# Redesigning a Minibinder Against a RelE/ParE-Family Toxin

The target is a type II toxin-antitoxin system RelE/ParE family toxin from Acidobacteriota; the sequence shown may be one domain of it. In such systems, a partner antitoxin normally keeps the toxin in check.

Target sequence: MSKPVIPRVLAEDDLDRARDHYLATAGTDVAVDFLHDFEKAVTLISRFPETGSPKYGYEPSLAGIRFWPLKKFPFLIFYIETEHQIDVWRVMHSNMDITAGLHDPDSLP

The binder is an 87-residue minibinder, and the starting design reads: MADIDEYFRLAKQFGPQAAKKAEAKVKAKGFKIKFIFSYAFIDDNGKIIIRVRVYTTDENGKSLTARRYEFIITPDDDSLELRLIKQ

Here is the predicted structure of the unmutated complex.
Amino acid sequence: MSKPVIPRVLAEDDLDRARDHYLATAGTDVAVDFLHDFEKAVTLISRFPETGSPKYGYEPSLAGIRFWPLKKFPFLIFYIETEHQIDVWRVMHSNMDITAGLHDPDSLP
Amino acid sequence: MADIDEYFRLAKQFGPQAAKKAEAKVKAKGFKIKFIFSYAFIDDNGKIIIRVRVYTTDENGKSLTARRYEFIITPDDDSLELRLIKQ
């Protein structure tokens, strides 16, 4: 049974920024390919949420977080499984300082 | 998890219809569609919400704009009530 995958506001903003980046640097077709790659990854996360890497989930503020790399683009989907759904927190470029990005002030109260 | 099983059934039944309605609204405005992404969730009131993101381009093929639609499913009436929530 698959759980629904819900992009949170920060993840939607991340997708918008990545789309804008590829639109500006590589054109509409590449930006659309990025969105397709994201959709395929979300489908896999929905079915197999335990398969994503728990590498960053051992920090107390990030308990339970996993990531799933896109297949064609250098982006990671960071997500947390809850009782009823899977929340996508961020969609970050793999070259970013992941720990710094996951502690963004916007994700603190 | 009876609620989650019913959720998946309803999302499967009405998801394509919500996407089709969002697509029709975008096309009626003359926008060219490049990609559609949708997902469903249960809101705080227990309602099934389907969000549809429709990505459109301009006549020159140089933009890619996300257009957002939400639809509320009312399963208890054996009928579908899809509602567009303004972006």

Nothing described here was made or tested in a lab: the structures and the binding effects are all computed.

## The site

The binder faces three kinds of surface on the target. The first is the tail and first strand, from Met1 to Pro7, which is largely hydrophobic at Ile6 and Pro7. The second is a set of helices that mixes acidic residues (Glu12, Asp16, Glu39) with Arg19 and hydrophobic residues such as Leu23, Ala31, Val32 and Leu35. The third is a loop around His84.

In the starting model, the binder's first helix lies near the target's tail, and its first strand runs past Val32, Leu35, Glu39 and Ile6. Arg53 and Arg68 on its other strands pair with target acids, while Leu64, in a loop, sits among Arg19, Leu23, Ala31 and Val32.

Each design below is compared with the baseline, meaning the best design so far.

## Lys34→Trp, Ile36→Arg, Lys62→Leu

Lys34, on the binder's first strand, rests against the target's Val32. Ile36, on the same strand, only grazes target Glu39, and Lys62, in a loop, lightly meets target Leu23 and Thr28.

Together, these mutations are predicted to destabilize the complex severely, so the baseline stays. The model no longer places the binder with confidence, which leaves no new contacts to read. One possible reason is that Trp34 is too bulky beside Val32, but the other two mutations could share the blame.

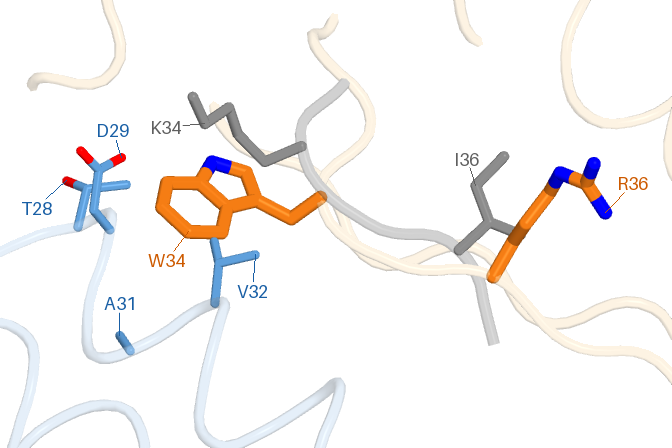
Binder mutations Lys34→Trp and Ile36→Arg, old side chains gray and new ones orange, laid onto the baseline's pose near target residues Thr28, Asp29, Ala31 and Val32 in blue. Only one of the repeated predictions is pictured each time, with dashes for its possible hydrogen bonds; a bond that most other predictions lack is treated as absent in the text.

## Phe8→Leu, Phe37→Leu, Ala66→Val

Phe8, on the binder's first helix, covers the target's tail from Met1 to Pro4. Phe37, on strand 1, lies against target Phe38 and Glu39. Ala66, on strand 3, has only slight contact with target Arg19.

The modelled interface improves, and all three mutations join the baseline. Yet the direct contacts mostly shrink: Leu8 keeps only Pro4, Leu37 just brushes Phe38 and Glu39, and Val66 lightly meets Asp16 and Arg19. Those contacts do not explain the gain. A small help may be that the binder's Arg53 no longer sits close to the target's like-charged Arg19.

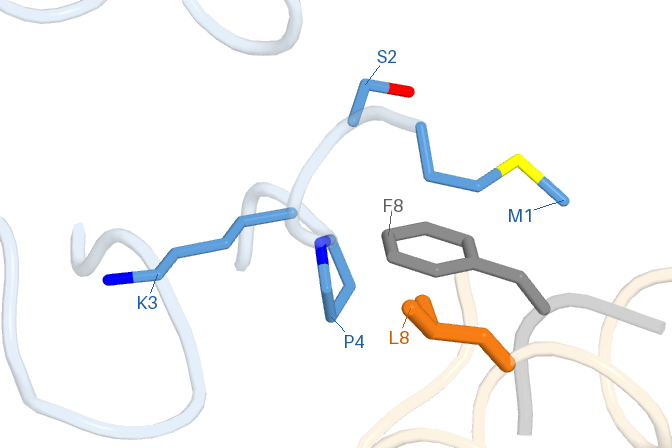
Binder mutation Phe8→Leu beside target residues Met1, Ser2, Lys3 and Pro4.

## Lys12→Glu, Lys34→Tyr, Phe35→Lys

Lys12, on the binder's first helix, has no steady contact with the target. Lys34 still rests on target Val32, and its strand neighbor Phe35 lies against target Leu35, His36 and Glu39.

This combination is predicted to weaken binding drastically, and the baseline is unchanged. Again the model offers no trustworthy placement. Tyr34, like Trp34 before it, puts a large aromatic ring where a lysine was, which may suit the spot poorly. The set does not show which mutation matters most.

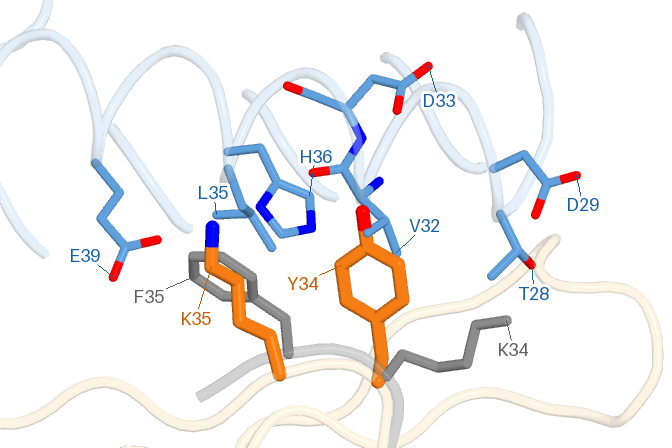
Binder mutations Phe35→Lys and Lys34→Tyr, laid onto the baseline's pose, near target residues Val32, Leu35, His36 and Glu39.

## Lys34→Tyr, Tyr39→Phe

Lys34→Tyr returns, now with a change at Tyr39. That strand 1 residue of the binder sits on target Ile6 and Pro7 and hydrogen-bonds to target Glu12.

The predicted effect is strongly negative, and neither mutation is kept. The binding pose is uncertain once more. Phe39 cannot make the hydroxyl's hydrogen bond to Glu12, and Tyr34 is bulky beside Val32; either could contribute, and this pair cannot separate them.

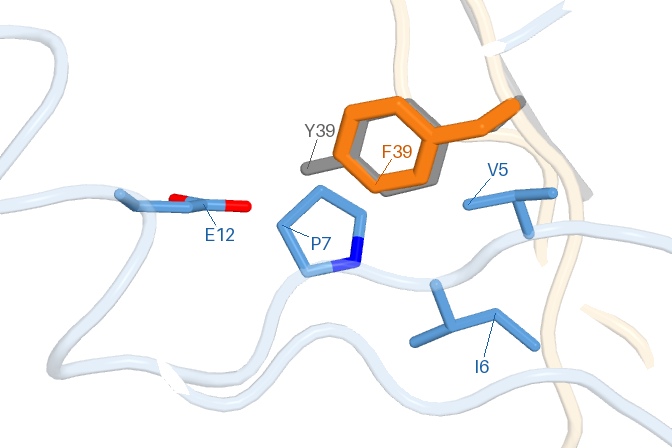
Binder mutation Tyr39→Phe near target residues Val5, Ile6, Pro7 and Glu12.

## Val26→Ile, Tyr39→Phe, Ile49→Met

Tyr39→Phe is tried again from the same baseline, this time without a change at Lys34. Val26, on the binder's helix, and Ile49, on strand 2, have no steady contact with the target.

The set is predicted to be beneficial, and all three mutations carry forward. Phe39 keeps its place on Ile6 and Pro7 but loses the bond to Glu12. Elsewhere, the binder's Phe35 now reaches target Val32, Leu37 sits more firmly on Glu39, and Ile42 meets His84. A purely hydrophobic ring may suit Ile6 and Pro7 well enough to offset the lost bond. The result also shifts suspicion in the previous design toward Tyr34.

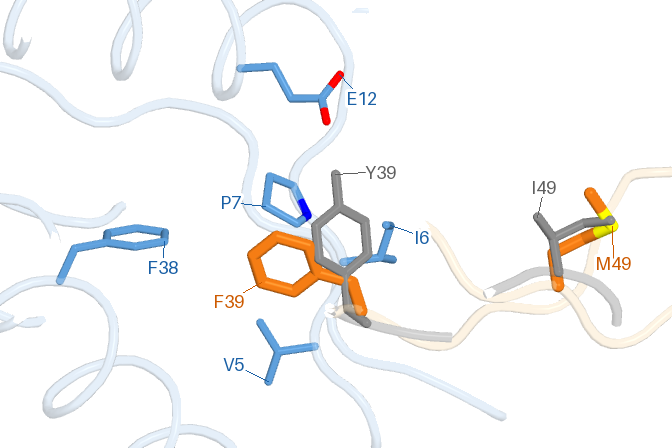
Binder mutations Tyr39→Phe and Ile49→Met near target residues Ile6, Pro7, Glu12 and Phe38.

## Leu37→Phe, Arg51→Tyr, Arg68→Glu

Leu37→Phe restores the starting residue on strand 1, where Leu37 lies against target Phe38 and Glu39. Arg51, on the binder's strand 2, forms a salt bridge with target Glu12. Arg68, on strand 3, has no steady target contact in this baseline.

The complex is predicted to be far less stable, so the baseline stands. The model finds no reliable pose. Losing the positive charge that Arg51 offers to Glu12 is a plausible cause, though the other two mutations may also contribute.

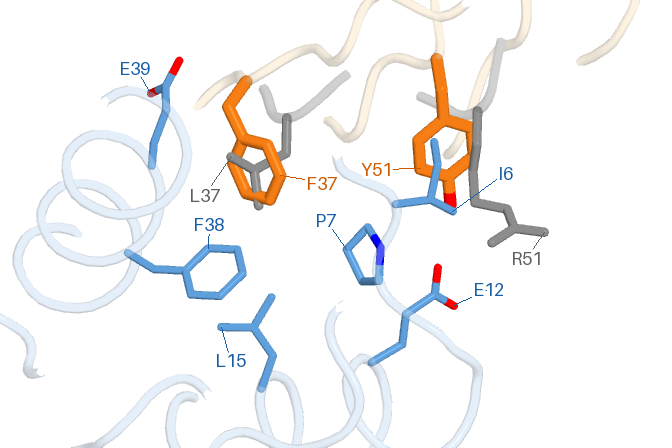
Binder mutations Leu37→Phe and Arg51→Tyr near target residues Pro7, Glu12, Phe38 and Glu39.

## Phe35→Lys, Ile42→Arg, Asp43→Lys

All three residues are on the binder's first strand. Phe35 covers target Val32, Leu35, His36 and Glu39. Ile42 touches target His84, and its backbone hydrogen-bonds to Gln85. Asp43 has no steady target contact.

The modelled interface deteriorates sharply, and none of the three is adopted. Lys35 nonetheless makes sensible contacts: it hydrogen-bonds to His36 and forms a salt bridge with Glu39. Arg42, by contrast, only skims His84 and Gln85, and the backbone bond is gone. Exchanging hydrophobic Ile42 for a charged residue is therefore a likelier weak point than Lys35, but the set does not prove it.

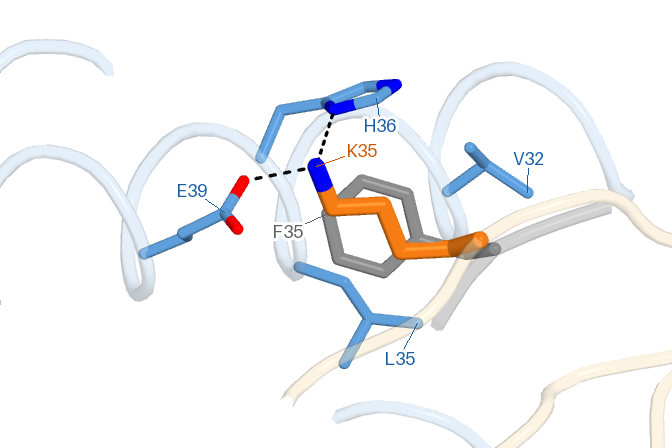
Binder mutation Phe35→Lys near target residues Val32, Leu35, His36 and Glu39.

## Tyr55→Ile, Val66→Gln

Tyr55, on the binder's strand 2, rests on target Arg19 and Leu35. Val66, on strand 3, lightly meets target Asp16 and Arg19.

This pair is predicted to be highly deleterious, and the baseline remains as it was. No confident arrangement emerges. Isoleucine lacks both the ring and the hydroxyl of Tyr55, which may cost contact with Arg19 and Leu35, but the role of Gln66 stays open.

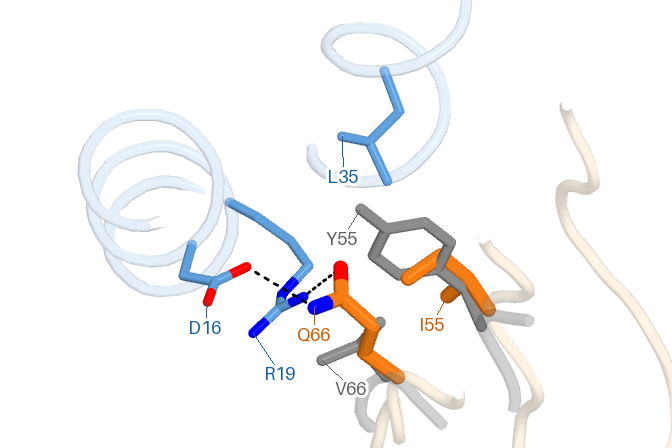
Binder mutations Tyr55→Ile and Val66→Gln near target residues Asp16, Arg19 and Leu35.

## Tyr55→Phe, Lys62→Arg, Leu64→Arg

Tyr55 changes again, this time keeping its ring. Lys62 makes light contact with target Leu23 and Thr28. Leu64, in the same binder loop, nestles among target Arg19, Leu23, Ala31 and Val32.

Binding is predicted to weaken greatly, and the baseline holds. The model cannot settle the binder on the site. Arg64 would bring a positive charge to a largely hydrophobic patch beside the target's own Arg19, a likely source of trouble, though not an isolated one.

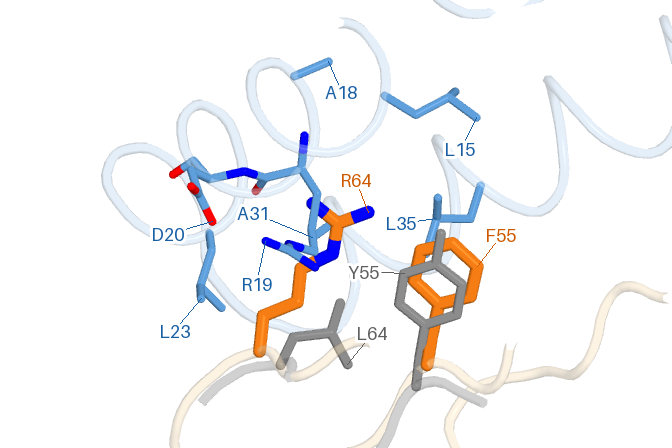
Binder mutations Leu64→Arg and Tyr55→Phe, laid onto the baseline's pose, near target residues Arg19, Leu23, Ala31 and Leu35.

## Tyr7→Ala, Phe41→Glu, Leu64→His

Tyr7, on the binder's first helix, leans on target Pro4. Phe41, on strand 1, covers target Ile6. Leu64 occupies the same patch as before, around Leu23, Ala31 and Val32.

These mutations are predicted to destabilize the complex heavily, and the baseline is retained. The predicted pose is again unreliable. All three remove hydrophobic surface, and two put polar or charged groups against hydrophobic target residues. That is a reasonable explanation for the set, not for any one member.

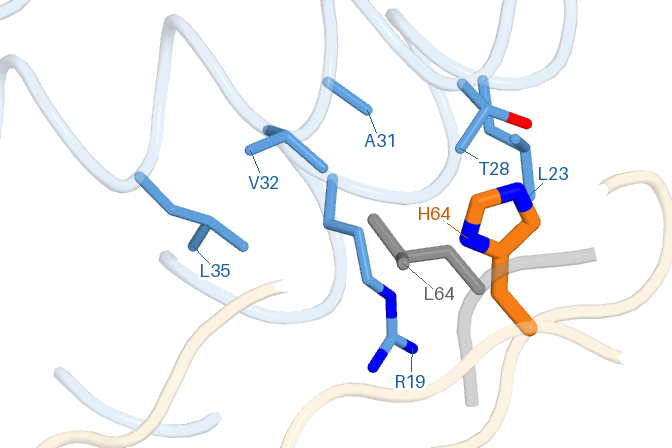
Binder mutation Leu64→His, laid onto the baseline's pose, near target residues Arg19, Leu23, Ala31 and Val32.

## Phe35→Asn, Phe39→Lys, Tyr55→Met

Phe35 lies across target Val32, Leu35, His36 and Glu39. Phe39 sits on target Ile6 and Pro7, and Tyr55 on target Arg19 and Leu35.

The predicted effect is negative and large, so nothing is carried forward. The model gives no dependable contacts for the new residues. Three aromatic rings disappear at once, and Lys39 would set a charge against hydrophobic Ile6 and Pro7. The loss probably reflects several of these changes together.

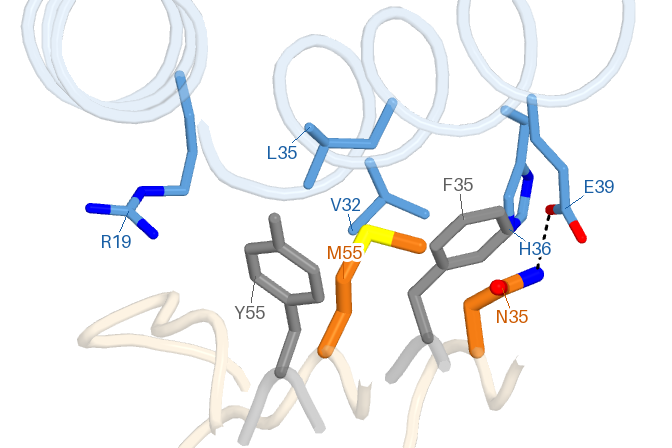
Binder mutations Phe35→Asn and Tyr55→Met near target residues Arg19, Val32, Leu35, His36 and Glu39.

## Phe39→Tyr, Lys62→Val, Arg68→Val

Phe39→Tyr brings back the starting residue opposite target Ile6 and Pro7. Lys62 lightly meets target Leu23 and Thr28, and Arg68 has no steady target contact.

The modelled interface becomes much worse, and the baseline does not move. Tyr39 does regain its hydrogen bond to Glu12, and Val62 keeps Lys62's light contacts. However, the contacts of Phe35 with Val32, Leu37 with Glu39 and Ile42 with His84 all fade. The regained bond evidently does not make up for the rest, although the contacts alone do not explain so large a drop.

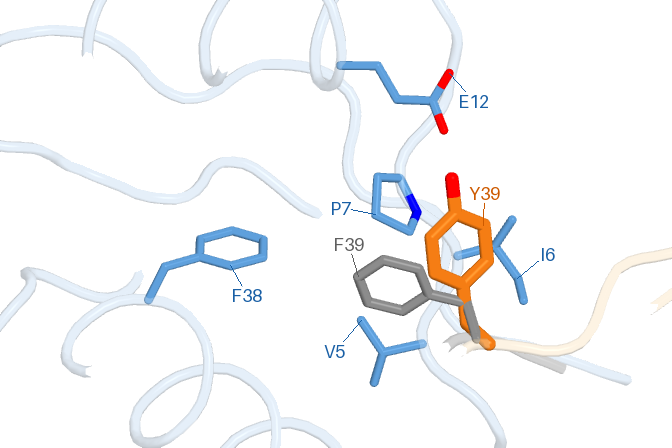
Binder mutation Phe39→Tyr near target residues Ile6, Pro7, Glu12 and Phe38.

## Arg9→Ala, Phe35→Lys

Arg9, on the binder's first helix, has no steady target contact. Phe35 again lies over target Val32, Leu35, His36 and Glu39.

The pair is predicted to strengthen binding, and both mutations enter the baseline. Lys35 gives up Val32 but stays on Leu35 and His36, hydrogen-bonds to His36 and forms a salt bridge with Glu39. Placing a positive charge near that acid is the likely benefit, though Arg9→Ala may contribute indirectly. Lys35 can evidently work here, so its earlier appearances may have been spoiled by their companions.

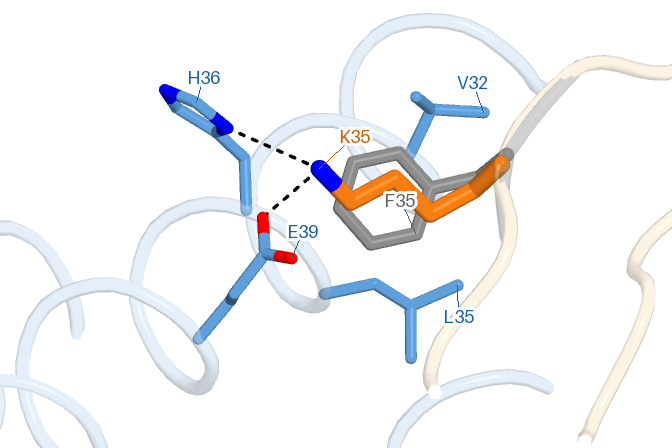
Binder mutation Phe35→Lys near target residues Leu35, His36 and Glu39.

## Leu8→Ile, Lys35→Tyr, Tyr55→Thr

Leu8, on the first helix, touches target Met1 and Pro4. Lys35 holds His36 and Glu39 as just described, and Tyr55 rests on Arg19 and Leu35.

This design is predicted to be deleterious, and the baseline is kept. Tyr35 covers Val32, Leu35, His36 and Glu39 and hydrogen-bonds to the last two, but it has no positive charge to offer Glu39. Thr55 loses Arg19, Ile8 loses Pro4, and the binder's Leu64 slips away from Ala31 and Val32. The smaller Thr55 may leave that region less well covered, but the three effects cannot be separated.

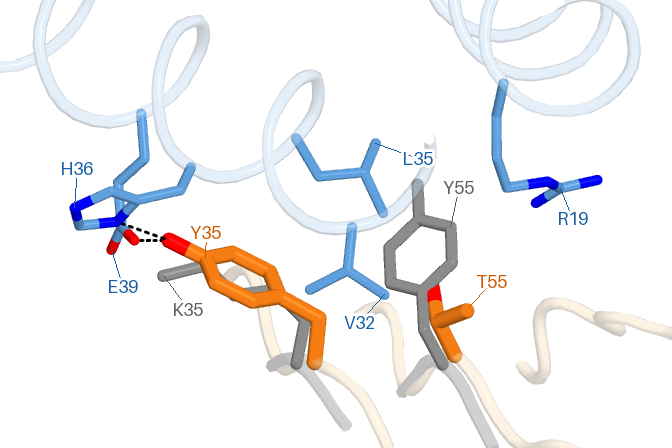
Binder mutations Lys35→Tyr and Tyr55→Thr near target residues Arg19, Leu35, His36 and Glu39.

## Asp3→Thr, Ile42→Arg, Arg68→Gly

Asp3, near the binder's start, slightly touches target His84. Ile42 sits against His84, with its backbone bonded to Gln85. Arg68 now forms a salt bridge with target Asp16.

The complex is predicted to lose a great deal of stability, and the baseline survives intact. Arg42 only grazes Gln85, while Thr3 and Gly68 have no steady target contact. Losing Arg68's charge opposite Asp16 is one likely cost, and the loss of Ile42 may be another.

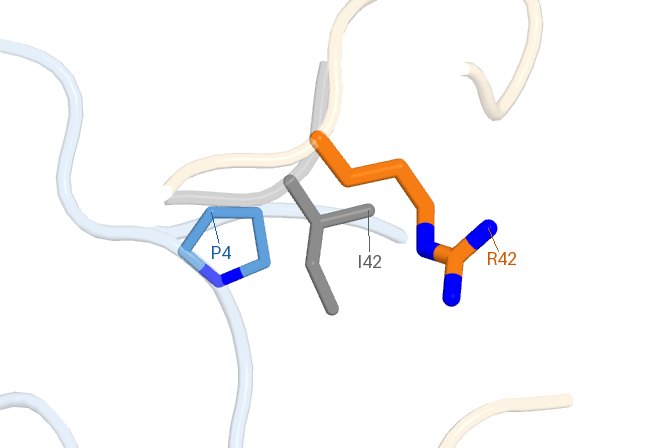
Binder mutation Ile42→Arg near target residue Pro4, with the old binder laid onto the new pose.

## Ile36→Arg, Tyr55→Trp, Gly61→Leu

Ile36 has a slight contact with target Glu39. Tyr55 rests on Arg19 and Leu35. Gly61, in a binder loop, uses its backbone to hydrogen-bond to target Thr28.

The set is predicted to be severely harmful, and no mutation is taken up. The model loses its confident pose. Leucine is much larger than glycine, so it may disturb the loop that makes the Thr28 bond, but Arg36 and Trp55 remain possible causes.

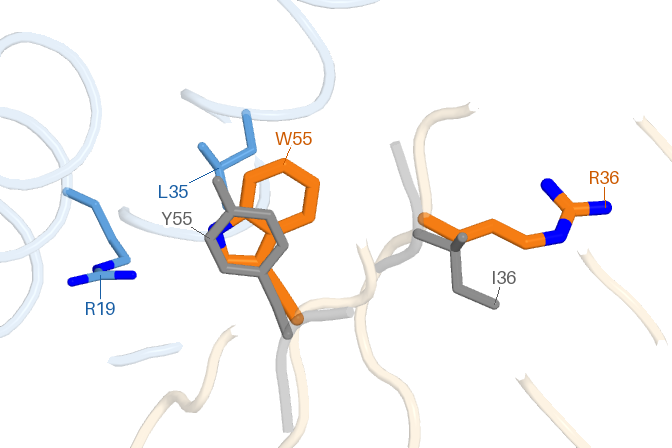
Binder mutations Tyr55→Trp and Ile36→Arg near target residues Arg19 and Leu35.

## Ile36→Leu, Phe41→Thr, Arg53→Glu

Ile36 barely meets Glu39, and Phe41 covers target Ile6. Arg53, on the binder's strand 2, forms salt bridges with target Glu12 and Asp16.

Binding is predicted to weaken very substantially, leaving the baseline as it was. Leu36 changes little, and Thr41 stays on Ile6 while gaining a hydrogen bond to Gln85. Glu53, however, places a negative charge close to Glu12. That reversal from attraction to repulsion is the most likely reason, even though the binder's Arg68 gains a salt bridge with Glu12.

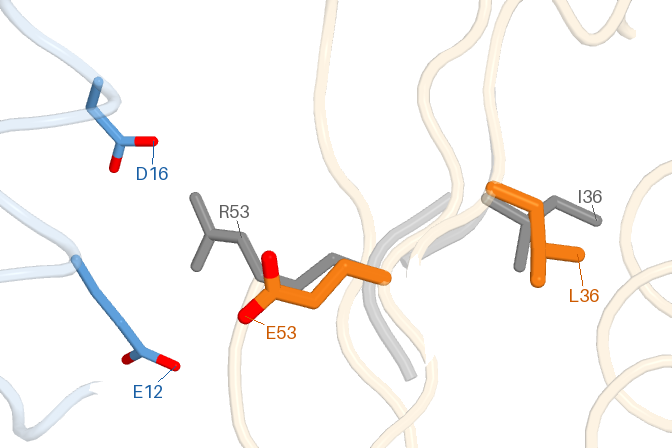
Binder mutations Arg53→Glu and Ile36→Leu near target residues Glu12 and Asp16.

## Ala2→Leu, Asp3→Thr, Tyr7→Gln

Ala2 and Asp3 each make slight contact with target His84. Tyr7 touches Pro4 and His84 and hydrogen-bonds to Gln85.

Taken together, the changes are predicted to be neutral, so the baseline stays. All three new residues lack steady target contact, and the binder's Ile42 drops away from His84. In exchange, the binder's Asp5 hydrogen-bonds to His84, Leu8 reaches His84, and Lys12 hydrogen-bonds to Ser2. These replacements may balance the losses.

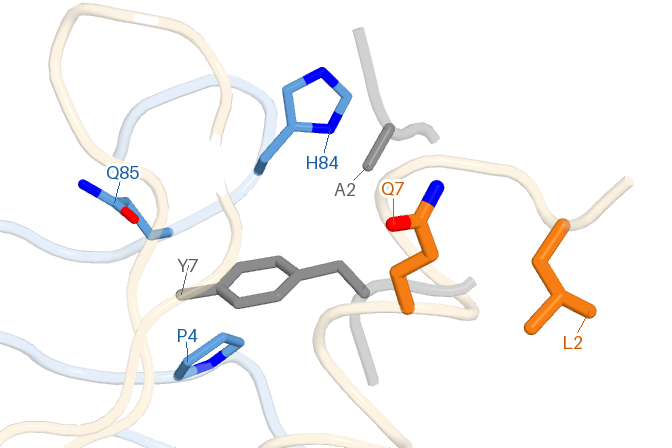
Binder mutations Tyr7→Gln and Ala2→Leu near target residues Pro4, His84 and Gln85.

## The final design

The best design is the baseline set by Arg9→Ala and Phe35→Lys. It also carries Phe8→Leu, Val26→Ile, Phe37→Leu, Tyr39→Phe, Ile49→Met and Ala66→Val, and it is predicted to bind far better than the starting design.

Final sequence: MADIDEYLALAKQFGPQAAKKAEAKIKAKGFKIKKILSFAFIDDNGKIMIRVRVYTTDENGKSLTVRRYEFIITPDDDSLELRLIKQ

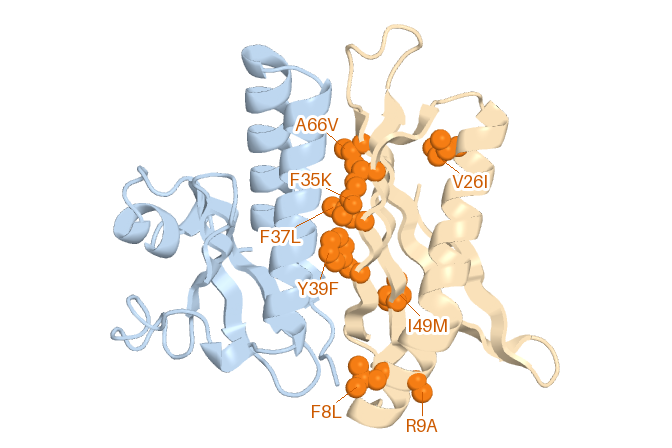
The whole final complex, with the target in pale blue, the binder in pale orange, and the side chains that differ from the start as orange spheres.

## What this target wants from a binder

The predictions favor positive charge opposite the target's acids. Arg51 and Arg53 face Glu12, Arg53 and Arg68 face Asp16, and Lys35 faces Glu39. Sets that removed or reversed the charge at 51, 53 or 68 all fared much worse. Lys35 belongs to the best design, but it also appeared in two poor sets, so its value seems to depend on its surroundings.

They favor hydrophobic side chains against Ile6 and Pro7. Phe39 is preferred to tyrosine in the sets tried, despite the lost hydrogen bond, and Phe41 is best left alone. Leu64 suits its patch around Leu23, Ala31 and Val32; arginine and histidine there both came with large predicted losses. Ile42 is also worth keeping, since both sets with arginine did badly.

Tyr55, between Arg19 and Leu35, looks hard to replace: sets carrying isoleucine, phenylalanine, methionine, threonine or tryptophan all scored below the baseline. At position 34, lysine is favored over the bulky aromatics tried beside Val32, and Gly61 is a sensible position to leave unchanged.

The edge near His84 seems more forgiving, as changing residues 2, 3 and 7 together cost little. Throughout, mutations were tried in groups, so these are leanings drawn from shared outcomes, not verdicts on single residues.